# Shaping a minibinder for ERCC4 domain-containing protein EP364R

A phenylalanine closes the target chain, just past a helix that mixes leucines and a tyrosine with arginines, a lysine and an aspartate. That helix and the loop residues near it make up our site on the ERCC4 domain-containing protein EP364R.

The target sequence, which may be one domain of the protein: MIILIDDRERKPWKFPGVETEEARLETGDYSVKGFEDRFAVERKSLNDLATSVGSERNRFEAEIQRAQDFDEFAVVVEASREDAAAGRYYSQIHPNAVTGTVEKWPFKYGILEFVWAGENEDGEKVRDLPAARDHAPQEALRLLDRWYLKAASDLF

The starting binder, a helical miniprotein of 93 residues: EETEEEREEREEEERELADELRDEFLEEHEEELEEIRNDPELTRRERVDAIAQIVADAFVDIRSEYAEYAREGESFRIGLPDNALGIFRQFAR

Predicted starting complex, target first:
Amino acid sequence: MIILIDDRERKPWKFPGVETEEARLETGDYSVKGFEDRFAVERKSLNDLATSVGSERNRFEAEIQRAQDFDEFAVVVEASREDAAAGRYYSQIHPNAVTGTVEKWPFKYGILEFVWAGENEDGEKVRDLPAARDHAPQEALRLLDRWYLKAASDLF
Amino acid sequence: EETEEEREEREEEERELADELRDEFLEEHEEELEEIRNDPELTRRERVDAIAQIVADAFVDIRSEYAEYAREGESFRIGLPDNALGIFRQFAR
């Protein structure tokens, strides 16, 4: 498995022990070589998420609509839902609009998952914002490994 | 610069470690994976997803642990992706 990193990513996640390559990705920030049209991970800080569901909402929705052709698409957020609900971001958007959008859009679009790097398996906050940012690559790797195993077996 | 003899020795060590990790994983998870494989209440999709989650989660943690032991200036390549795929195919078919 070779992880593809979008060549526009300015400070990419690191994946110790995993081979990586830079590539131009049409959708998302990270994928796997040979499967870049089947699944991707989108990286978002909490600030980026708030902007994306607020002032840049149409652009983010259009991006998600393009991802509907994938088998899997996830947004890995470098925060917890508690952080989002508390408004721990710079944007003026009300926290209820952020949390409401994140709650509703996976049902609206089907091929969309939000993964909160600040939370444990039970959805409880266990990391502050810096720690969530540092942990996020591990959550992305869990997704990419799982998706790779399924996709590679379908190529028989 | 690595000689051919040094490369062959390193690759042998990596294979031995990868085999040991595969065996350790199977000792811990084989019964659970067999139960999922043989469960008549699961659809094919549900079985594939459950097995993929178990295999991927375990090997992500192992990879993260062994990356901390990587020697300075060397990449210790564990054959984890190939072992994970082999185990997945064994139980998800």

Every structure here is predicted, and every verdict on binding is computed from those models rather than measured. The starting binder cannot be placed on the target with confidence. It is our first working design, meaning the best so far, on which each new design is built and against which it is judged.

## 1. Positions 64 and 92

With phenylalanine in place of Ser64 and isoleucine in place of Ala92, the variant shows better predicted binding. The binder now settles into a definite position. Phe64, on its second helix, lies among the target's Pro16, Pro137, Gln138 and Leu141, while Ile92, on its fourth, meets the target's Ser153 and Phe156.

Two small side chains have become larger and hydrophobic, plausibly anchoring both ends of the site, though we cannot divide the credit. Both changes enter the working design.

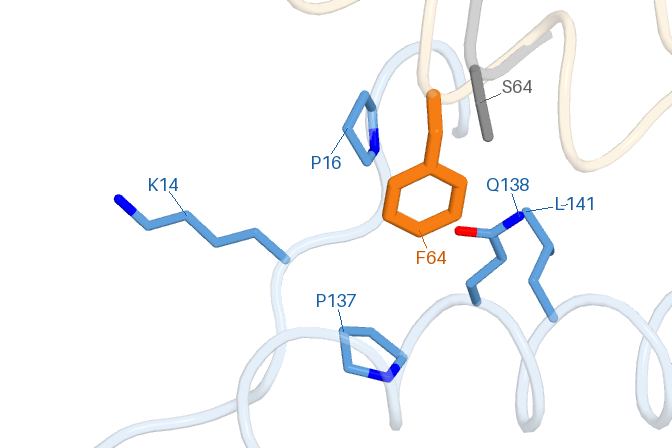
Phenylalanine (orange) in place of Ser64 (gray), with the target's Pro16, Pro137, Gln138 and Leu141 in blue. Dashes in these pictures mark polar contacts in a single prediction; some don't hold up in repeat predictions, and the text doesn't count them.

## 2. Positions 57 and 64

Glutamate in place of Asp57, with glycine in place of Phe64, flags a large loss of predicted affinity. The model no longer places the binder reliably. Asp57 had formed a salt bridge with the target's Arg142, and glutamate at least keeps that charge. Glycine removes the whole ring from the proline-lined patch and tends to loosen a helix, so it is the likelier culprit. Neither change is kept.

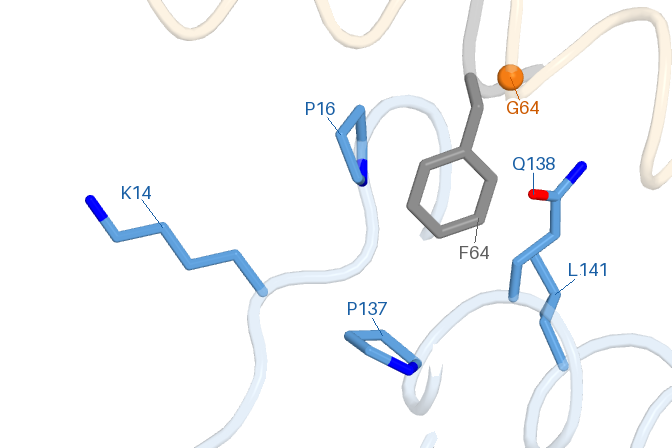
Glycine in place of Phe64, near the target's Pro16, Pro137, Gln138 and Leu141.

## 3. Position 67

The binder with proline in place of Ala67 roughly matches the working design in predicted binding. Ala67, in the third helix, rests against the target's Pro16. The proline makes no consistent contact, but the binder's Ala70 takes over at Pro16, which may compensate. Farther off, the binder's Ala52 and Leu85 leave the target's Lys150 and Leu149, respectively, at no evident cost. We keep alanine.

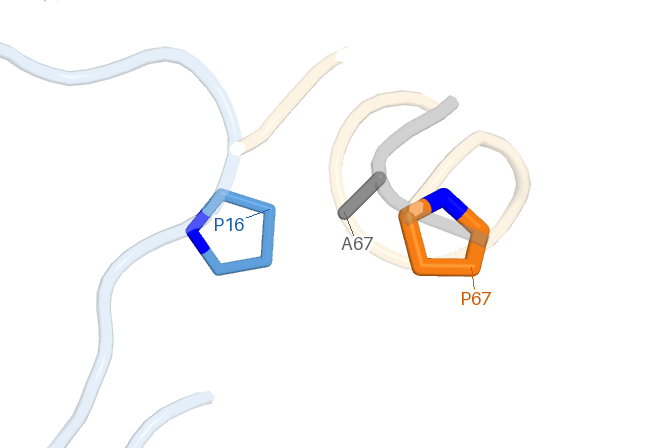
Proline in place of Ala67, beside the target's Pro16.

## 4. Positions 61 and 89

With histidine in place of Asp61 and tyrosine in place of Arg89, the predicted strength of binding shrinks. Asp61, on the second helix, hydrogen-bonds to the target's Gln138 and forms a salt bridge with its Arg142. Histidine only grazes them. Tyr89 lies against the target's Phe156 as the arginine did, but the binder's Phe88 loses touch with that ring.

Losing a well-paired carboxylate is a reasonable explanation, though the tyrosine may contribute. Both changes are dropped.

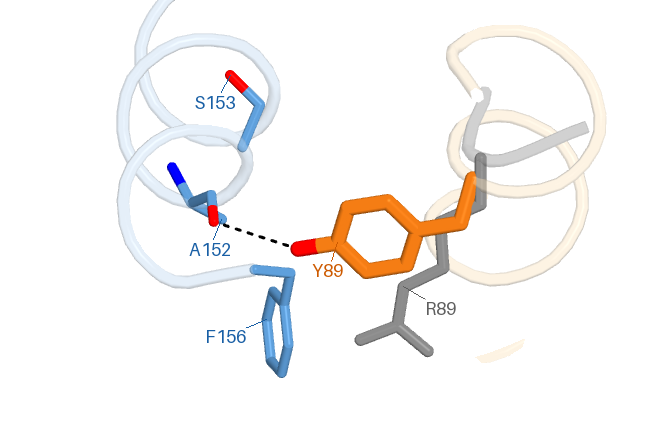
Tyrosine in place of Arg89, with the target's Ala152, Ser153 and Phe156.

## 5. Position 88

The variant with leucine in place of Phe88 shows better binding in the model. On the fourth helix, phenylalanine had touched the target's Leu149, Ser153 and Phe156. Leucine gives up the serine but keeps the hydrophobic partners, and the binder's Leu85 now reaches the target's Tyr148. The smaller side chain probably lets the helices nestle together more comfortably. Leu88 is carried forward.

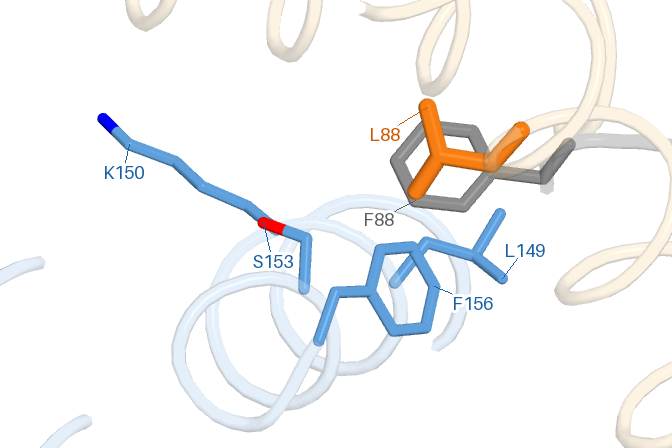
Leucine in place of Phe88, facing the target's Leu149, Lys150, Ser153 and Phe156.

## 6. Positions 77 and 92

Tyrosine in place of Arg77, with phenylalanine in place of Ile92, points to a steep fall in computed affinity. The binder's placement becomes uncertain again. Both positions belong to the fourth helix, where Arg77 had brushed the target's Gly17 and Glu19, and Ile92 had leaned on its Phe156. A rigid ring may fit poorly at either spot, or the lost positive charge may matter. With no dependable structure we cannot tell, and both changes are discarded.

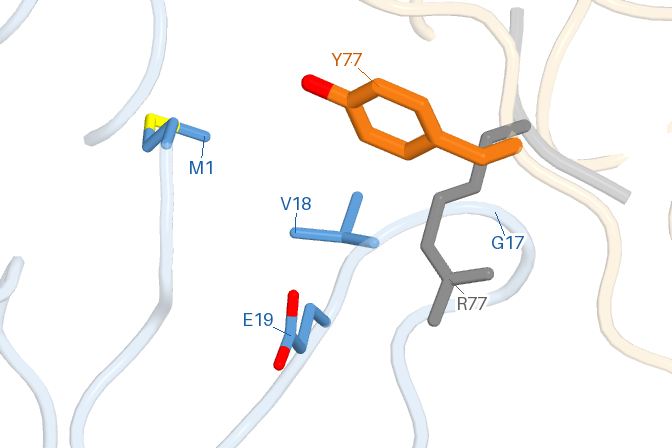
Tyrosine in place of Arg77, near the target's Met1, Gly17, Val18 and Glu19.

## 7. Position 89

The binder with methionine in place of Arg89 is predicted to underperform the working design. Methionine keeps the contact with the target's Phe156 and adds Ser153, but the surroundings shift. The binder's Leu88 loses Phe156, its Val48 loses Ser153, and its Leu85 trades the target's Tyr148 for Ala152. I suspect that a hydrophobic residue here disturbs its neighbours' packing more than it helps. Arg89 stays.

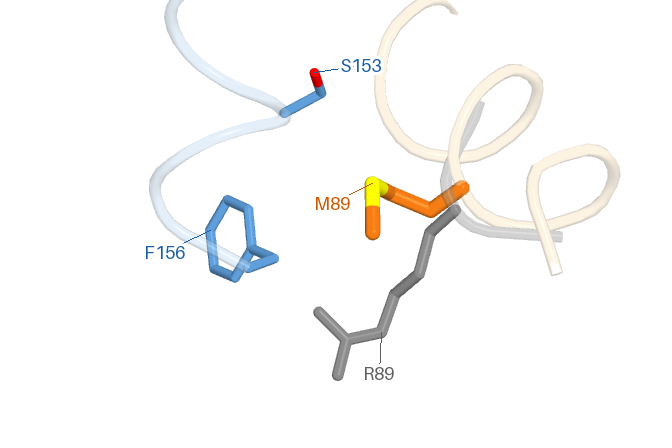
Methionine in place of Arg89, next to the target's Ser153 and Phe156.

## 8. Position 49

With histidine in place of Asp49, the modelled strength of binding drops sharply. This second-helix aspartate both lies against the target's Lys150 and forms a salt bridge with it. Histidine still touches the lysine but, being mostly neutral, cannot replace the charge pairing. Nothing else is changed, so this is good evidence that the negative charge matters. We retain Asp49.

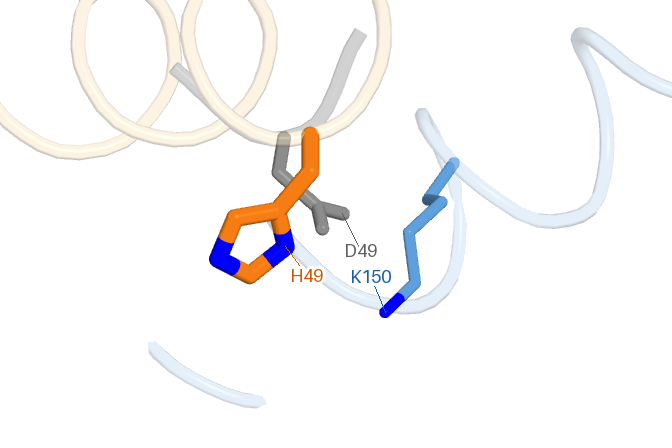
Histidine in place of Asp49, opposite the target's Lys150.

## 9. Positions 64 and 77

The variant with isoleucine in place of Phe64 and glutamate in place of Arg77 shows poorer predicted binding. Isoleucine keeps the target's Gln138 but misses Pro16, Pro137 and Leu141. The binder's Val60 also loses its contact with Gln138, and Asp61 its hydrogen bond to it. Glu77 skims the target's Gly17 and no longer reaches Glu19, which shares its charge.

A short, branched side chain seems unable to cover what the ring covers, but the charge reversal could also be costly. Neither change survives.

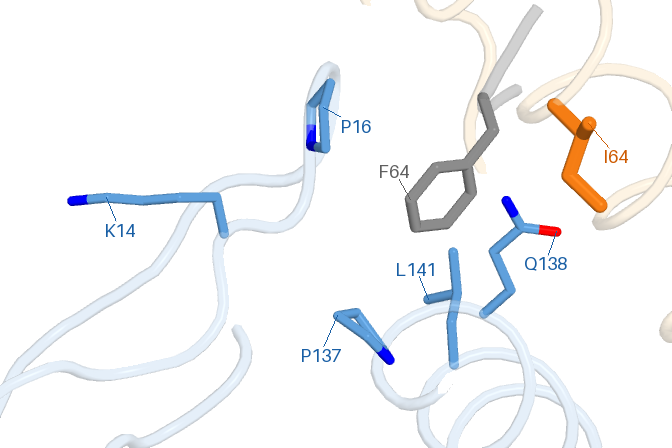
Isoleucine in place of Phe64, among the target's Pro16, Pro137, Gln138 and Leu141.

## 10. Position 81

Methionine in place of Pro81 signals a gain in predicted affinity. From the fourth helix, proline reached only the target's Met1. The longer, flexible methionine keeps that contact and extends to Asp145, Tyr148 and Leu149 on the target helix. Wider packing is the likely benefit, and removing a proline may also steady the binder's helix. The gain comes even though the binder's Asp57 now sits near a like charge, the target's Glu121. Met81 joins the working design.

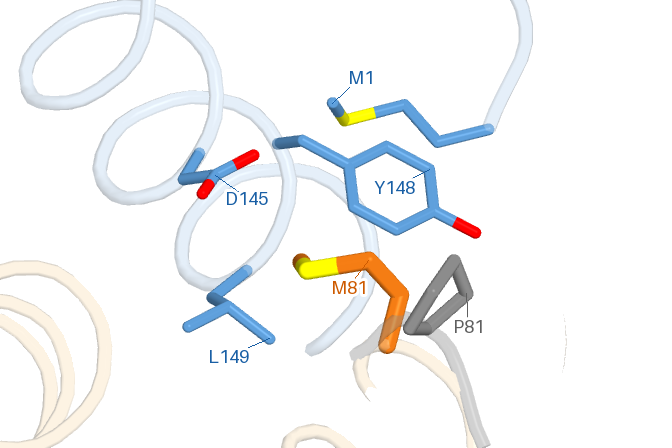
Methionine in place of Pro81, with the target's Met1, Asp145, Tyr148 and Leu149.

## 11. Position 53

The binder with glutamate in place of Gln53 is expected to bind about as well as the working design. Gln53, on the second helix, lies along the target's Arg146 and hydrogen-bonds to it. Glutamate keeps the packing but loses the hydrogen bond, and no salt bridge appears. The binder's Arg44 also loses a hydrogen bond to the backbone of the target's Ser153, and its Leu85 leaves the target's Phe156. General attraction to Arg146 may offset these losses. Gln53 remains.

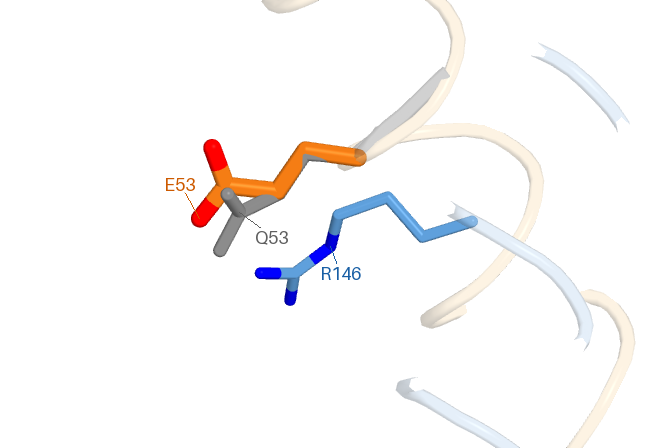
Glutamate in place of Gln53, alongside the target's Arg146.

## 12. Positions 67 and 89

With glycine in place of Ala67 and glutamine in place of Arg89, the predicted strength of binding persists. Glycine has only a glancing contact with the target's Pro16, again suggesting that position 67 contributes little. Glutamine lies against the target's Phe156 just as arginine does. Given the methionine result, position 89 may prefer a long polar side chain without needing a charge. The working design stands.

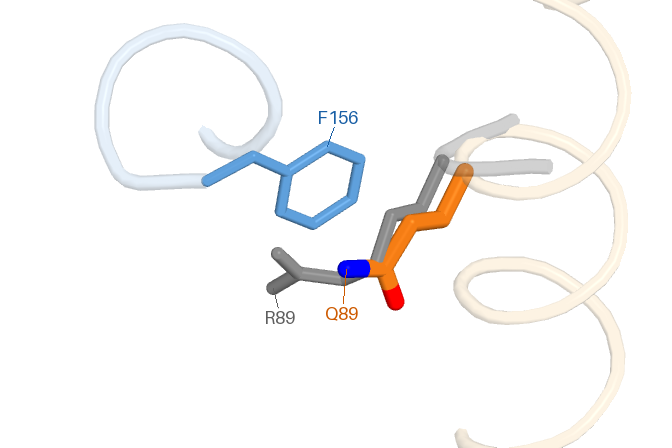
Glutamine in place of Arg89, beside the target's Phe156.

## 13. Positions 57 and 77

The variant with threonine in place of Asp57 and lysine in place of Arg77 shows essentially unchanged predicted binding. Threonine still touches the target's Arg142. It gives up the salt bridge but also ends the like-charge approach to the target's Glu121, and these effects may cancel. Lysine preserves the positive charge at 77 while its contacts move from the target's Gly17 and Val18 to Glu19. We adopt neither change.

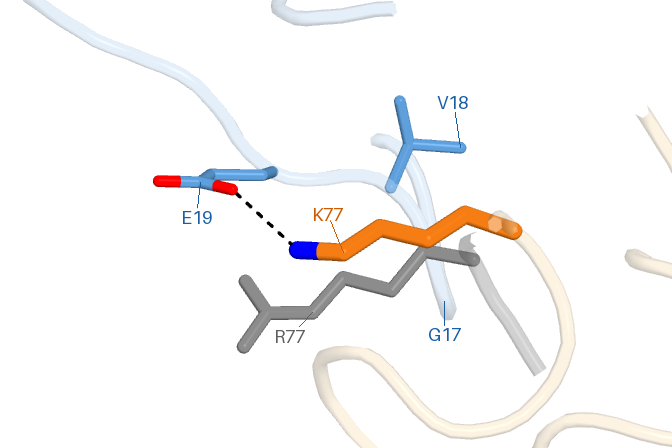
Lysine in place of Arg77, near the target's Gly17, Val18 and Glu19.

## 14. Positions 78 and 81

Arginine in place of both Ile78 and Met81 brings a predicted gain in affinity. Local contacts do not explain it. Position 78, on the fourth helix, has no lasting contact with the target before or after, and Arg81 only brushes the target's Met1 and Tyr148, giving up methionine's broad packing.

The rest of the interface rearranges. The binder's Val60 reaches the target's Asp145, Ala70 reaches Pro16, and Arg63 hydrogen-bonds to the Pro16 backbone in exchange for its salt bridge with Asp145. The binder also loses the Asp57 salt bridge to Arg142 and the Arg44 hydrogen bond to Ser153. It may simply be seated better against the Pro16 loop. Both arginines are carried forward, with neither individually credited.

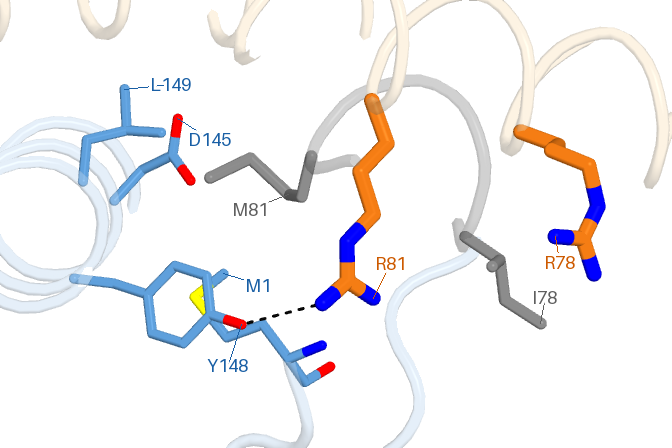
Arginine in place of Met81, in the design that also has arginine in place of Ile78, with the target's Met1, Asp145, Tyr148 and Leu149.

## 15. Position 77

The binder with aspartate in place of Arg77 falls far short of the working design in predicted binding. Aspartate keeps the target's Gly17 and adds Val18, but contacts elsewhere suffer. The binder's Phe64 loses the target's Pro16, Arg63 its hydrogen bond to that backbone, and Asp61 its hydrogen bond to Gln138. Restored salt bridges from the binder's Asp57 to Arg142 and Arg63 to Asp145 do not compensate, nor does a new backbone hydrogen bond between Asp57 and Arg142.

A negative charge near the target's Glu19 may unsettle this end of the interface. That fits the tolerance of lysine and the losses in the designs with glutamate or tyrosine here. Arg77 stays.

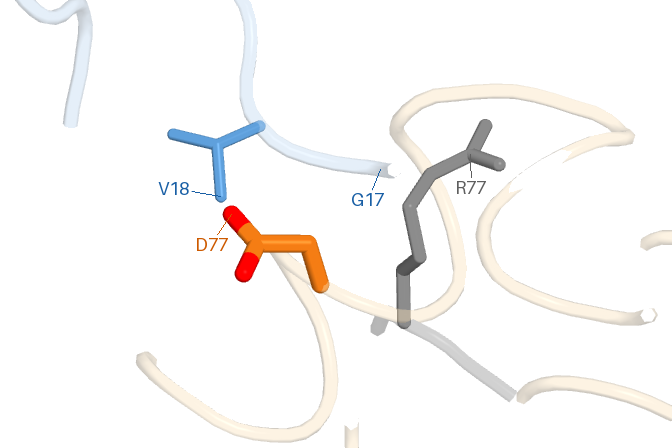
Aspartate in place of Arg77, by the target's Gly17 and Val18.

## 16. Positions 74 and 81

With phenylalanine in place of Glu74 and methionine in place of Arg81, the computed strength of binding declines. Neither residue at 74, on the fourth helix, holds a contact with the target. Methionine again lies against the target's Met1, Tyr148 and Leu149, the binder's Asp57 regains its bonds to Arg142, and its Val48 meets Ser153. However, the binder's Arg63, Ala70 and Arg71 lose their hydrogen bond or packing with the target's Pro16.

Once more, a weaker hold on that loop accompanies a poorer prediction, though either change could be responsible. Both are set aside.

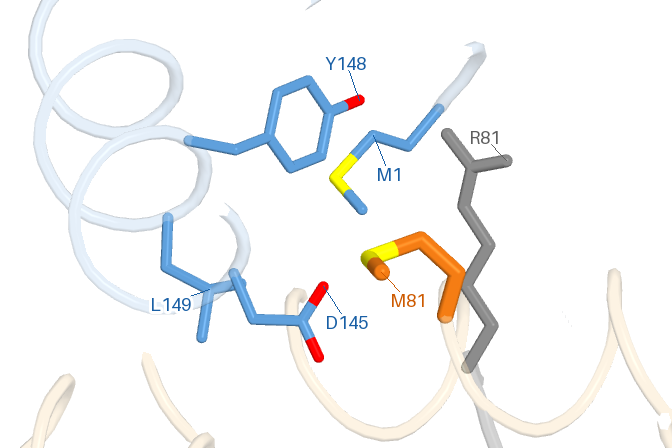
Methionine in place of Arg81, with the target's Met1, Asp145, Tyr148 and Leu149.

## What this target wants from a binder

Design 14 is the best overall, with a confidently modelled interface and far better predicted binding than the start. It differs from the start by Phe64, Arg78, Arg81, Leu88 and Ile92.

Its sequence: EETEEEREEREEEERELADELRDEFLEEHEEELEEIRNDPELTRRERVDAIAQIVADAFVDIRFEYAEYAREGESFRRGLRDNALGILRQFIR

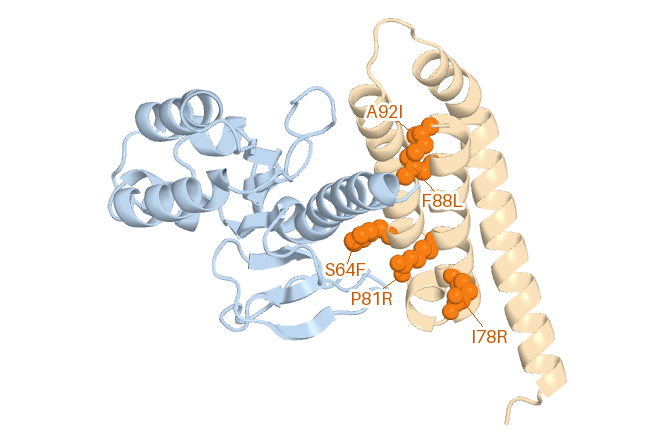
The final complex, with the target pale blue, the binder pale orange and the side chains that differ from the start as orange spheres.

The predictions favor hydrophobic anchors at both ends of the site. At one end, the binder's Phe64 covers the target's Pro16, Pro137, Gln138 and Leu141, with Arg63 bonded to the Pro16 backbone. At the other, the binder's Leu88 and Ile92 meet the target's Phe156, and leucine does better than phenylalanine at 88.

Between the anchors, the binder's Val55, Ala56 and Val60 lie along the target helix. The models favor aspartate at 49 for the target's Lys150 and, less certainly, at 61 for its Gln138 and Arg142. They also prefer a positive side chain at binder position 77, a long polar one at 89, and the arginine pair at 78 and 81. Positions 53, 57 and 67 appear more forgiving.

The predictions argue against removing the charge at 49, putting an acid at 77 or methionine at 89, and probably against shrinking Phe64. They also caution against gaining local contacts at the expense of the binder's hold on the target's Pro16 loop.